Designing a minibinder against a bacterial universal stress protein

A loop rich in valine and proline offers a binder plenty of greasy surface but few side chains that can form hydrogen bonds. This site on a bacterial universal stress protein combines such a loop with a helix bearing both hydrophobic and acidic residues, so a binder has shape and charge to contend with together.

Target sequence: MLLPFKKILAPTDFSEPSYTALDAAIELADHFDAELHLLHVVPPLHVVPVPVNVEIPLYEMELREAAERSMQEVMAQRVPARLRTFTSVVWGEPAEEIVAYQQEKGVDLIVIATHGRRGWQRFVFGSVTEKVVRTATCPVLTIHAPQEE

Starting binder, 76 residues in three helices: SKEEEEKEMEEIAEKEMRKGYGNLITILRLLPPERQQQILKKIEEQIEKYKENGLVPVALKVFEKYVKMAIEELSQ

This is the structural model for those sequences.
């Protein structure tokens, strides 16, 4: 039996498209009296091509503090206090960590944003959602961000 | 030929940048805009120093292109 949903996962990268998906997840969690799980995955940074030797002046502690702060702001500004809500910030490949979280916590619905398949949007927003849809072992609800350009 | 070697190096660098660009944007968006600009400016300064020190590899040109793309995208 698919319904009712009891544990709903909303991954976020703190972008407007992810907030559109979060809003849907909140409505569903409220409707089903479900737990709402928020997850942010801090991805690895391998962006300087060989043989270029350029330092990117970023520090792990700075990124960790920024991600935690952003998560607390989302909780305060967007998530109704009446919802049973759990937050996590983890490091790793976004699609893999989302699916791992879903399996480990017994999530029964993932609500995730997607975009149209035009130009630059394809390699910025679409690949994580496509991988999650392919590999998740629970239903995945994709929310289209405002588009089409 | 030399032209074929440069094109192959460009394609390799493009593939690497496409894999990492989204991650770069995600990470920089965590930070305040002023910090984002500071980091990107320091990257650009290193690119310019690289150019002053001799032959400019094709991979650096590809990297610079994606850095400029990131600057434009984060200014939205």
């Amino acid at each position: 039996m698919l319904l009712p949903f009891k544990k709903i996962l909303a991954p976020t990268d703190f972008s407007e498209p992810s907030y559109t998906a979060l809003d849907a997840a909140i409505e569903l969690a409220d409707h089903f009296d479900a737990e709402l799980h928020l997850l942010h995955v801090v991805p690895p940074l391998h962006v300087v091509p060989v043989p270029v030797n350029v330092e990117i002046p970023l520090y792990e502690m700075e990124l960790r503090e920024a991600a935690e702060r952003s998560m607390q702001e989302v909780m305060a500004q967007r998530v109704p206090a009446r919802l049973r809500t759990f937050t996590s910030v983890v490091w790793g490949e976004p699609a893999e960590e989302i699916v791992a979280y879903q399996q480990e916590k017994g999530v029964d619905l993932i609500v995730i944003a997607t975009h149209g398949r035009r130009g630059w949007q394809r390699f910025v927003f679409g690949s994580v959602t496509e991988k999650v849809v392919r590999t998740a072992t629970c239903p995945v609800l994709t929310i289209h961000a405002p588009q089409e350009e | 030929s030399k032209e074929e070697e440069e094109k192959e190096m460009e394609e390799i660098a493009e593939k690497e940048m496409r894999k990492g660009y989204g991650n770069l944007i995600t990470i920089l968006r965590l930070l305040p805009p002023e910090r984002q600009q500071q980091i990107l400016k320091k990257i650009e300064e290193q690119i310019e120093k690289y150019k002053e020190n001799g032959l400019v590899p094709v991979a650096l040109k590809v990297f610079e292109k994606y850095v400029k793309m990131a600057i434009e995208e984060l200014s939205q």

All structures and binding effects here are inferred by computation rather than measured. Every change is in the binder, and each mutant is built from and compared with the current lead, initially the starting design.

What does K7E/N23D do to binding? In the binder's first helix, K7 has no lasting target contact, while N23 touches target P43 and hydrogen-bonds to the backbone of target P44.

Prediction: Nothing notable, and the lead stays. D23 loses the hydrogen bond but touches target P43 and V47, suggesting that this bond is dispensable here.

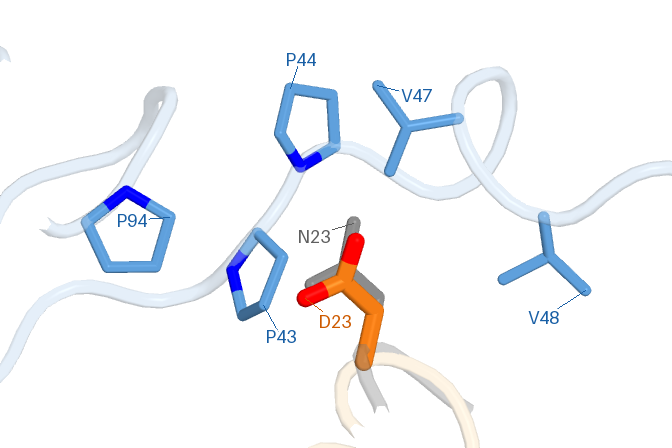
N23D near target P43, P44 and V47, with the old side chain gray, the new one orange and target residues blue. In every panel, a dashed line is a polar contact in that particular model; the text goes by what most predictions agree on, which may be fewer bonds.

How does T26W affect affinity? T26, in the first helix, rests against target P43.

Prediction: It leaves affinity about unchanged and is not kept. The tryptophan reaches target D13, H40, P94 and V124 as the binder shifts position, so the ring may simply trade one fit for another.

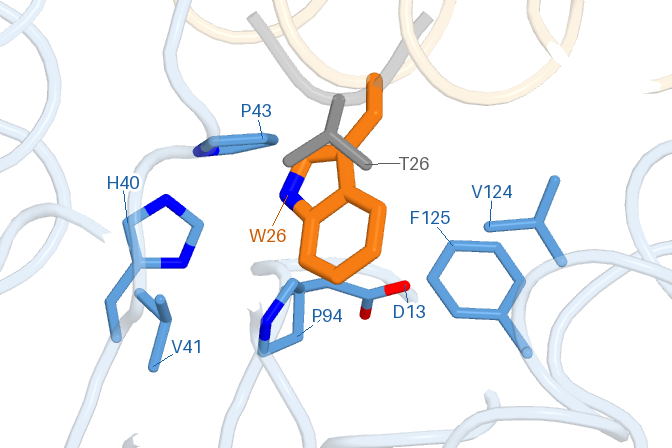
T26W among target D13, H40, P43, P94 and V124.

Would G20Q strengthen, weaken or preserve binding? G20, in the first helix, only grazes target H46 and V47.

Prediction: Preserve it, by this estimate, so the lead stands. Q20 meets target H46 and hydrogen-bonds to its backbone, perhaps only repaying the cost of taking an amide out of water.

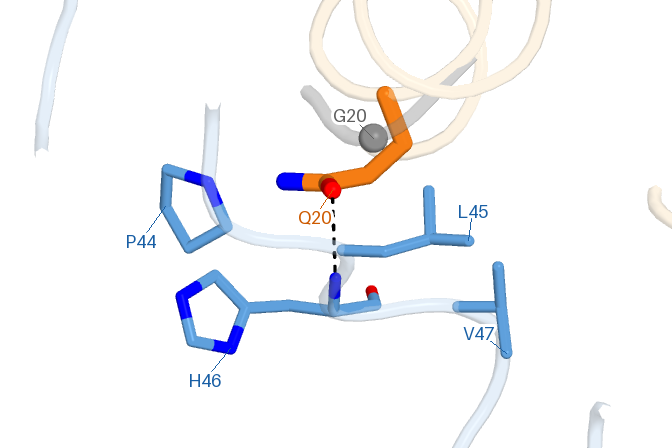
G20Q beside target H46 and V47.

With I39Y swapped in, does the binder hold on any differently? I39, in the second helix, lies against target P57 and L58.

Prediction: Yes, it loses much of its hold, and the change is dropped. The binder cannot be placed reliably; a rigid aromatic ring may fit poorly against this stretch of loop.

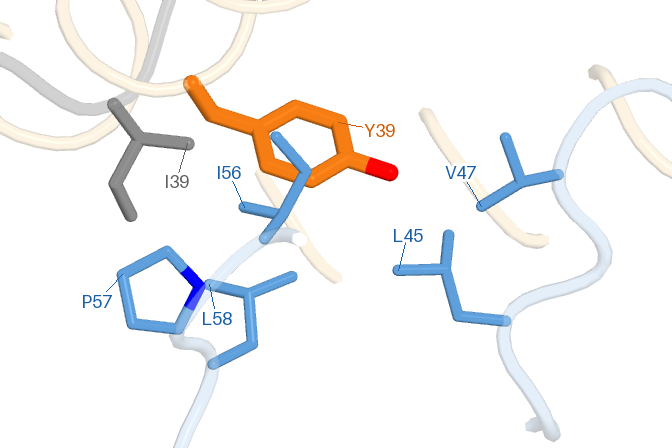
I39Y near target I56, P57 and L58.

What does L31R/Q46D do to binding? L31, in the loop after the first helix, touches target E62 and L63. Q46, in the second helix, meets target V54 and E55, hydrogen-bonding to the latter's backbone.

Prediction: It weakens binding and is discarded. No dependable arrangement emerges. Either losing leucine's greasy contact or bringing an acid near target E55 could be responsible.

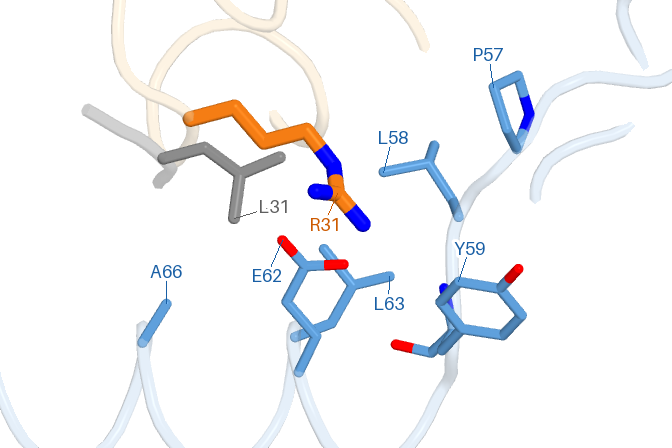
L31R, overlaid on the earlier design's pose, near target E62 and L63.

What happens to affinity with I39M/Y50W? In the second helix, I39 contacts target P57 and L58, while Y50 brushes target P51 and N53.

Prediction: It rises, and this mutant becomes the current lead. M39 lies against target I56 and L58, and W50 skims target N53. Elsewhere, binder R29 gains a salt bridge and backbone hydrogen bond with target D13. Flexible methionine may settle better against the loop, though this mutant cannot separate the two changes.

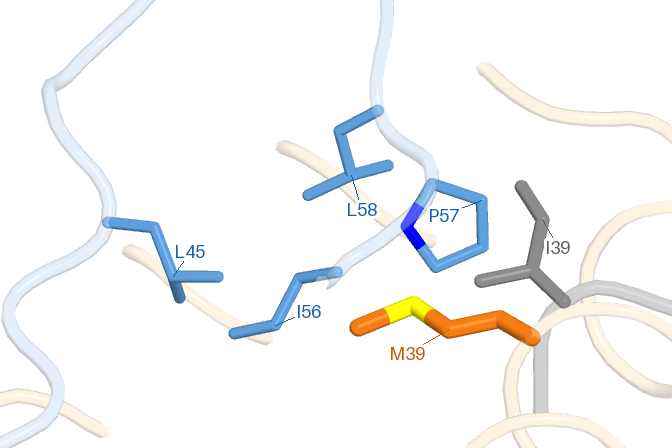
I39M beside target I56, P57 and L58.

Is G20Q/A59S likely to strengthen, weaken or preserve binding? G20 now has no lasting target contact, and A59, in the third helix, sits against target P49.

Prediction: Weaken it greatly, so neither change is kept. The binder's placement becomes uncertain. Since G20Q was tolerated earlier, a polar hydroxyl against the greasy loop is a suspect, but glutamine may also behave differently in this lead.

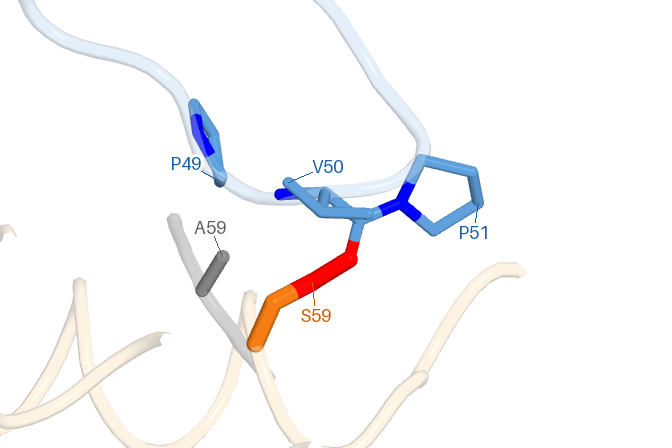
A59S near target P49, V50 and P51.

If we swap in K42Y, does the grip change? K42, in the second helix, leans on target P57.

Prediction: Yes, it loosens, and lysine stays. Y42 spreads along target V54, E55, I56 and P57 and hydrogen-bonds to the backbone of target E55. These added contacts do not explain the loss.

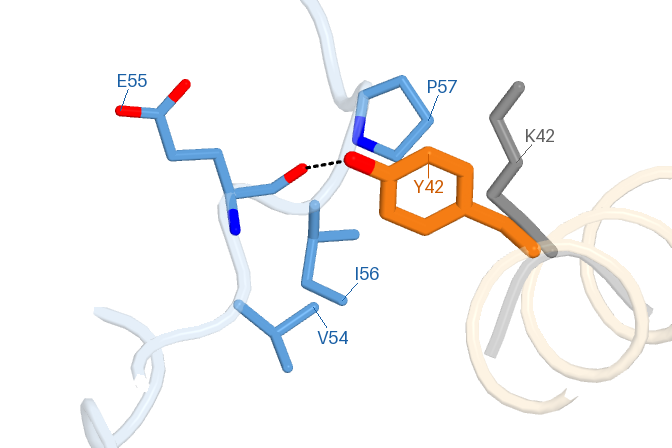
K42Y alongside target V54, E55, I56 and P57.

What does the pairing G20Q/K42Y do to binding? In the lead, G20 has no steady partner and K42 touches target P57.

Prediction: It weakens binding sharply and is set aside. Q20 meets target H46, Y42 only grazes target P49, and binder E73 loses its salt bridge to target R117. The drop exceeds that for K42Y alone, suggesting that glutamine adds a cost in this setting.

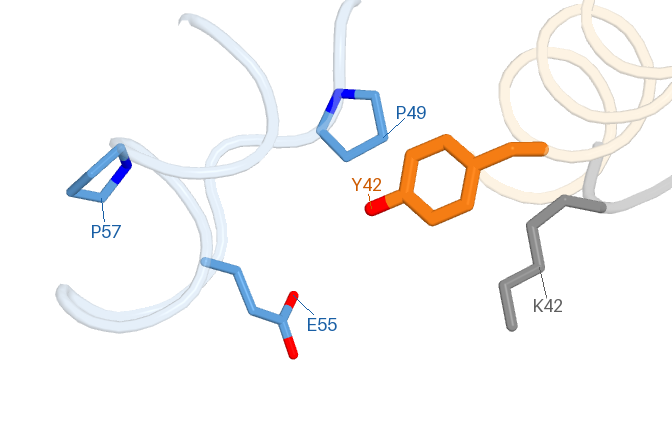
K42Y with target P49, E55 and P57.

How does A59L affect affinity? The methyl group of A59 rests on target P49.

Prediction: It lowers affinity steeply, so alanine remains. No trustworthy bound position is found. Leucine is hydrophobic too, which points to limited room as the likely trouble.

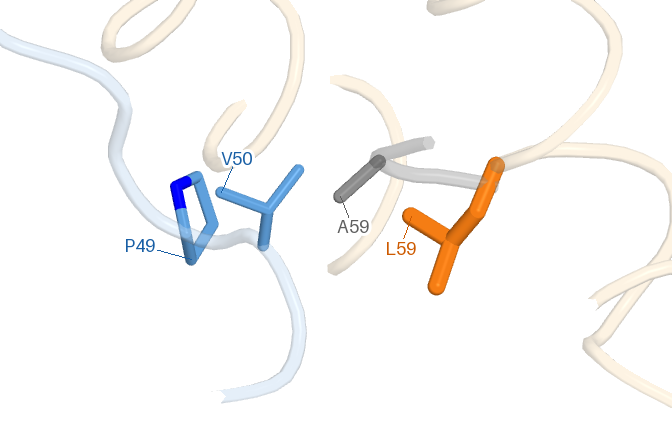
A59L, overlaid on the earlier design's pose, near target P49 and V50.

Would R35F/F63Y strengthen, weaken or preserve binding? R35, in the second helix, forms a salt bridge with target E62, and F63, in the third, contacts target V47 and I56.

Prediction: Weaken it, by this estimate, and the lead stands. F35 touches target Y59 and E62, while Y63 touches target V47 and V52. The lost charge pair or a hydroxyl among greasy residues could account for the decline.

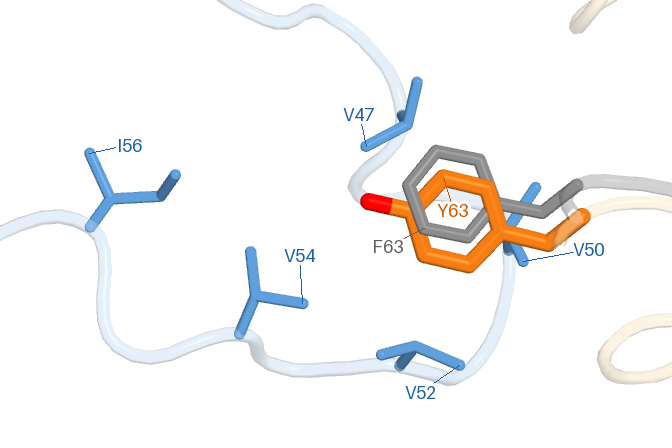
F63Y among target V47, V52 and I56.

Does the binder hold on differently with M39I? This restores the original residue where methionine contacts target I56 and L58.

Prediction: Yes, it holds far less well, and methionine is retained. The complex has no reliable geometry. Methionine therefore appears important when binder W50 is present, perhaps because its unbranched chain adapts where isoleucine cannot.

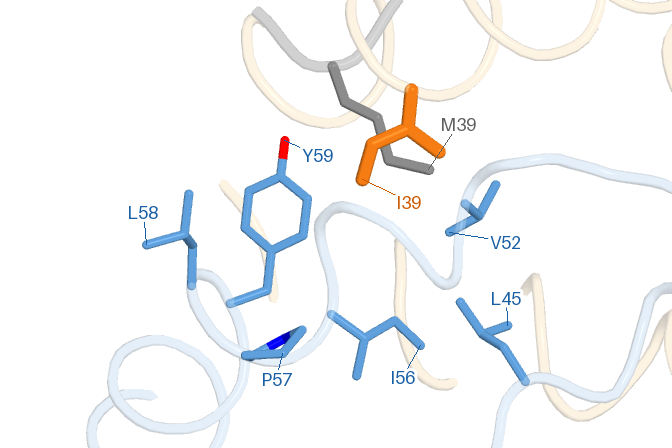
M39I near target I56, L58 and Y59.

What does L31M/P57T do to binding? Binder L31 touches target E62 and L63, while binder P57, in the third helix, has no persistent target contact.

Prediction: It weakens binding greatly, and both changes are dropped. With no convincing placement to inspect, the cause is unclear, though leucine's shape may matter against the target helix.

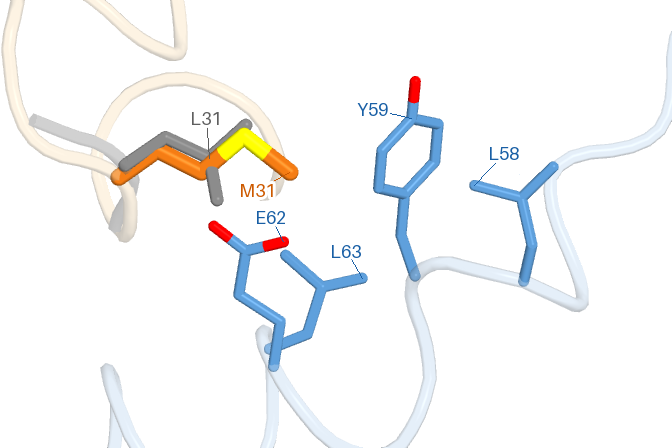
L31M beside target Y59, E62 and L63.

What does P57V do to affinity? It replaces that same binder proline, which has no steady partner on the target.

Prediction: It raises affinity substantially, making I39M/Y50W/P57V the current lead. V57 has no lasting target contact either, but binder R35 and Q38 now meet target Y59, with Q38 forming a hydrogen bond. The benefit is probably indirect: replacing proline frees the backbone and may let the helices settle differently.

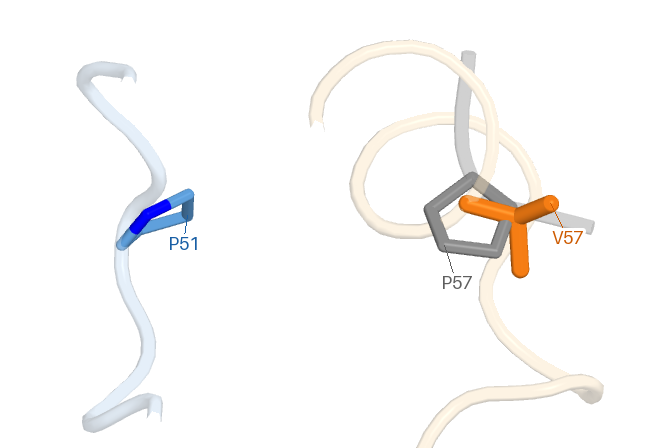
Binder P57V with target P51.

Should we expect R18V to strengthen, weaken or preserve binding? R18, in the first helix, lies against target W120.

Prediction: Preserve it, and the change is not adopted. V18 still touches target W120, suggesting that this contact depends more on hydrocarbon surface than on charge.

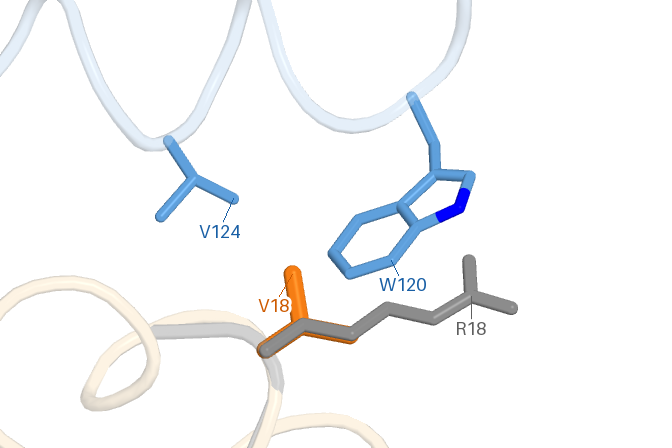
R18V near target W120 and V124.

If we swap in R29H, is the hold any different? R29, in the first helix, makes a salt bridge and backbone hydrogen bond with target D13 and touches target F14 and S15.

Prediction: Yes, it slackens, so arginine stays. H29 instead hydrogen-bonds to target R117, while binder R18 and Y66 lose contact with target W120. Shorter and mostly neutral, histidine probably cannot replace arginine's pairing with the aspartate.

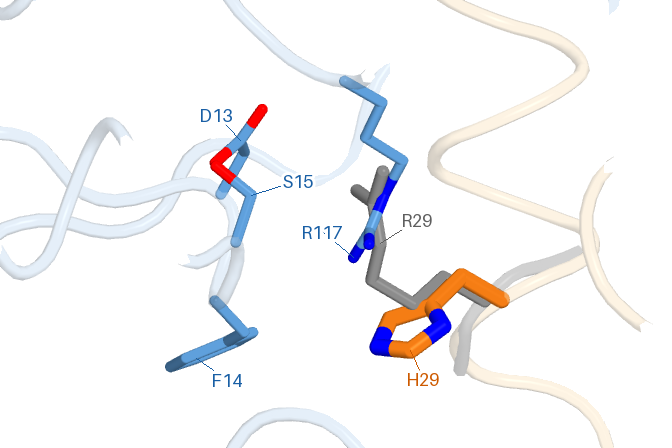
R29H among target D13, F14, S15 and R117.

What does P32D/K49E do to binding? P32, in the loop after the first helix, brushes target E62, and K49, in the second helix, forms a salt bridge with target E55.

Prediction: Binding holds about steady, and the lead is unchanged. Neither new acid keeps a target contact. The lost salt bridge may be worth little, as is common for charge pairs exposed to water.

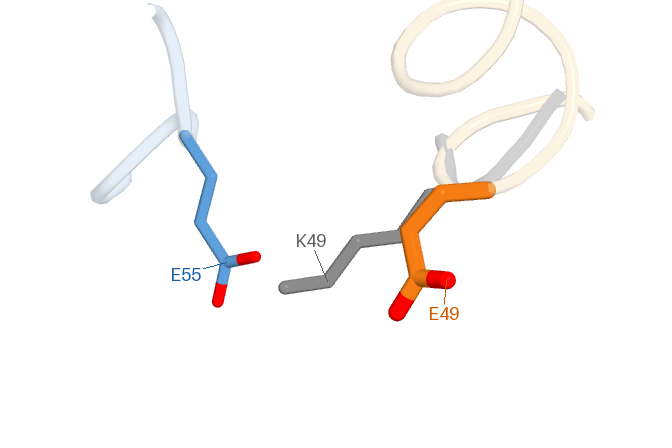
K49E near target E55.

How does affinity respond to A59E? In the current lead, A59 sits against target V48.

Prediction: It falls sharply, and the change is rejected. The binder cannot be positioned with confidence. Glutamate brings bulk and charge to what seems a tight, greasy spot, consistent with the leucine and serine mutants.

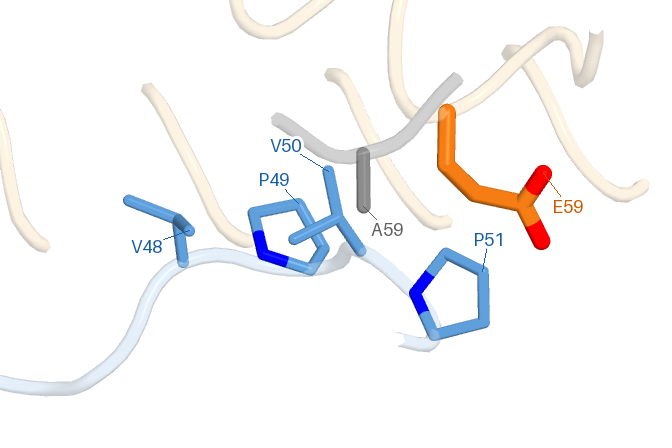
A59E beside target V48, P49 and V50.

Would R29E/I43F strengthen, weaken or preserve binding? R29 pairs with target D13 and touches target F14 and S15, while I43, in the second helix, just reaches target I56.

Prediction: Weaken it greatly, by this estimate, so the lead stays. E29 forms a salt bridge with target R117, F43 rests on target I56, and binder R18 and Y21 lose target W120. Reversing the charge near target D13 is a plausible cause, although the larger ring may contribute.

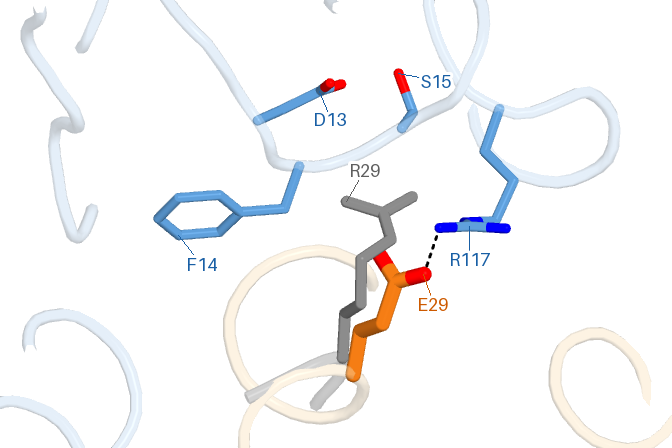
R29E with target D13, F14, S15 and R117.

The best design overall carries I39M/Y50W/P57V and is predicted to bind far better than the start, with a confidently modelled interface.

Final sequence: SKEEEEKEMEEIAEKEMRKGYGNLITILRLLPPERQQQMLKKIEEQIEKWKENGLVVVALKVFEKYVKMAIEELSQ

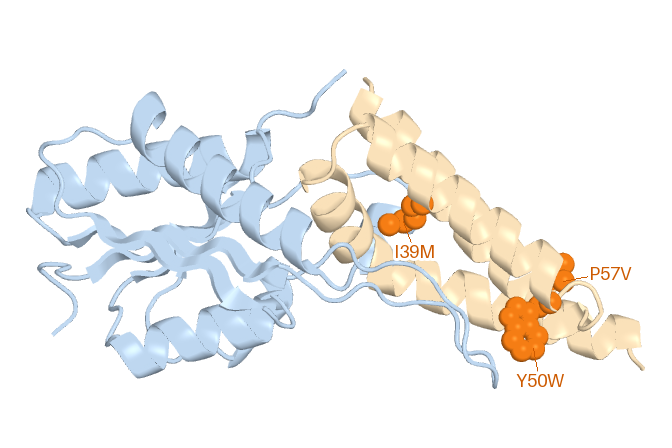
The whole final complex, with the target pale blue, the binder pale orange and side chains that differ from the start as orange spheres.

Against this target, the predictions favor hydrophobic side chains of well-matched size along the long loop and adjoining helix. Binder I27, L30 and L31 gather around target L63, while binder W50, V56, L60 and F63 line the loop's valines. Binder position 59 does best with small, nonpolar alanine, and position 39 with flexible methionine, at least alongside W50. Valine is favored over proline at binder position 57, although it makes no steady contact.

Around this core, the predictions favor a long, positive side chain at binder position 29, where arginine reaches target D13. The best design also keeps binder R35 by target E62, binder K42 on target P57 and binder Q46 at the backbone of target E55. Binder positions 18, 23, 26, 32 and 49 appear more forgiving. The changes predicted to be worth avoiding are bulk or charge at binder position 59, tyrosine at 39 or 42, and loss of the arginine at 29, even when the replacement offers new contacts.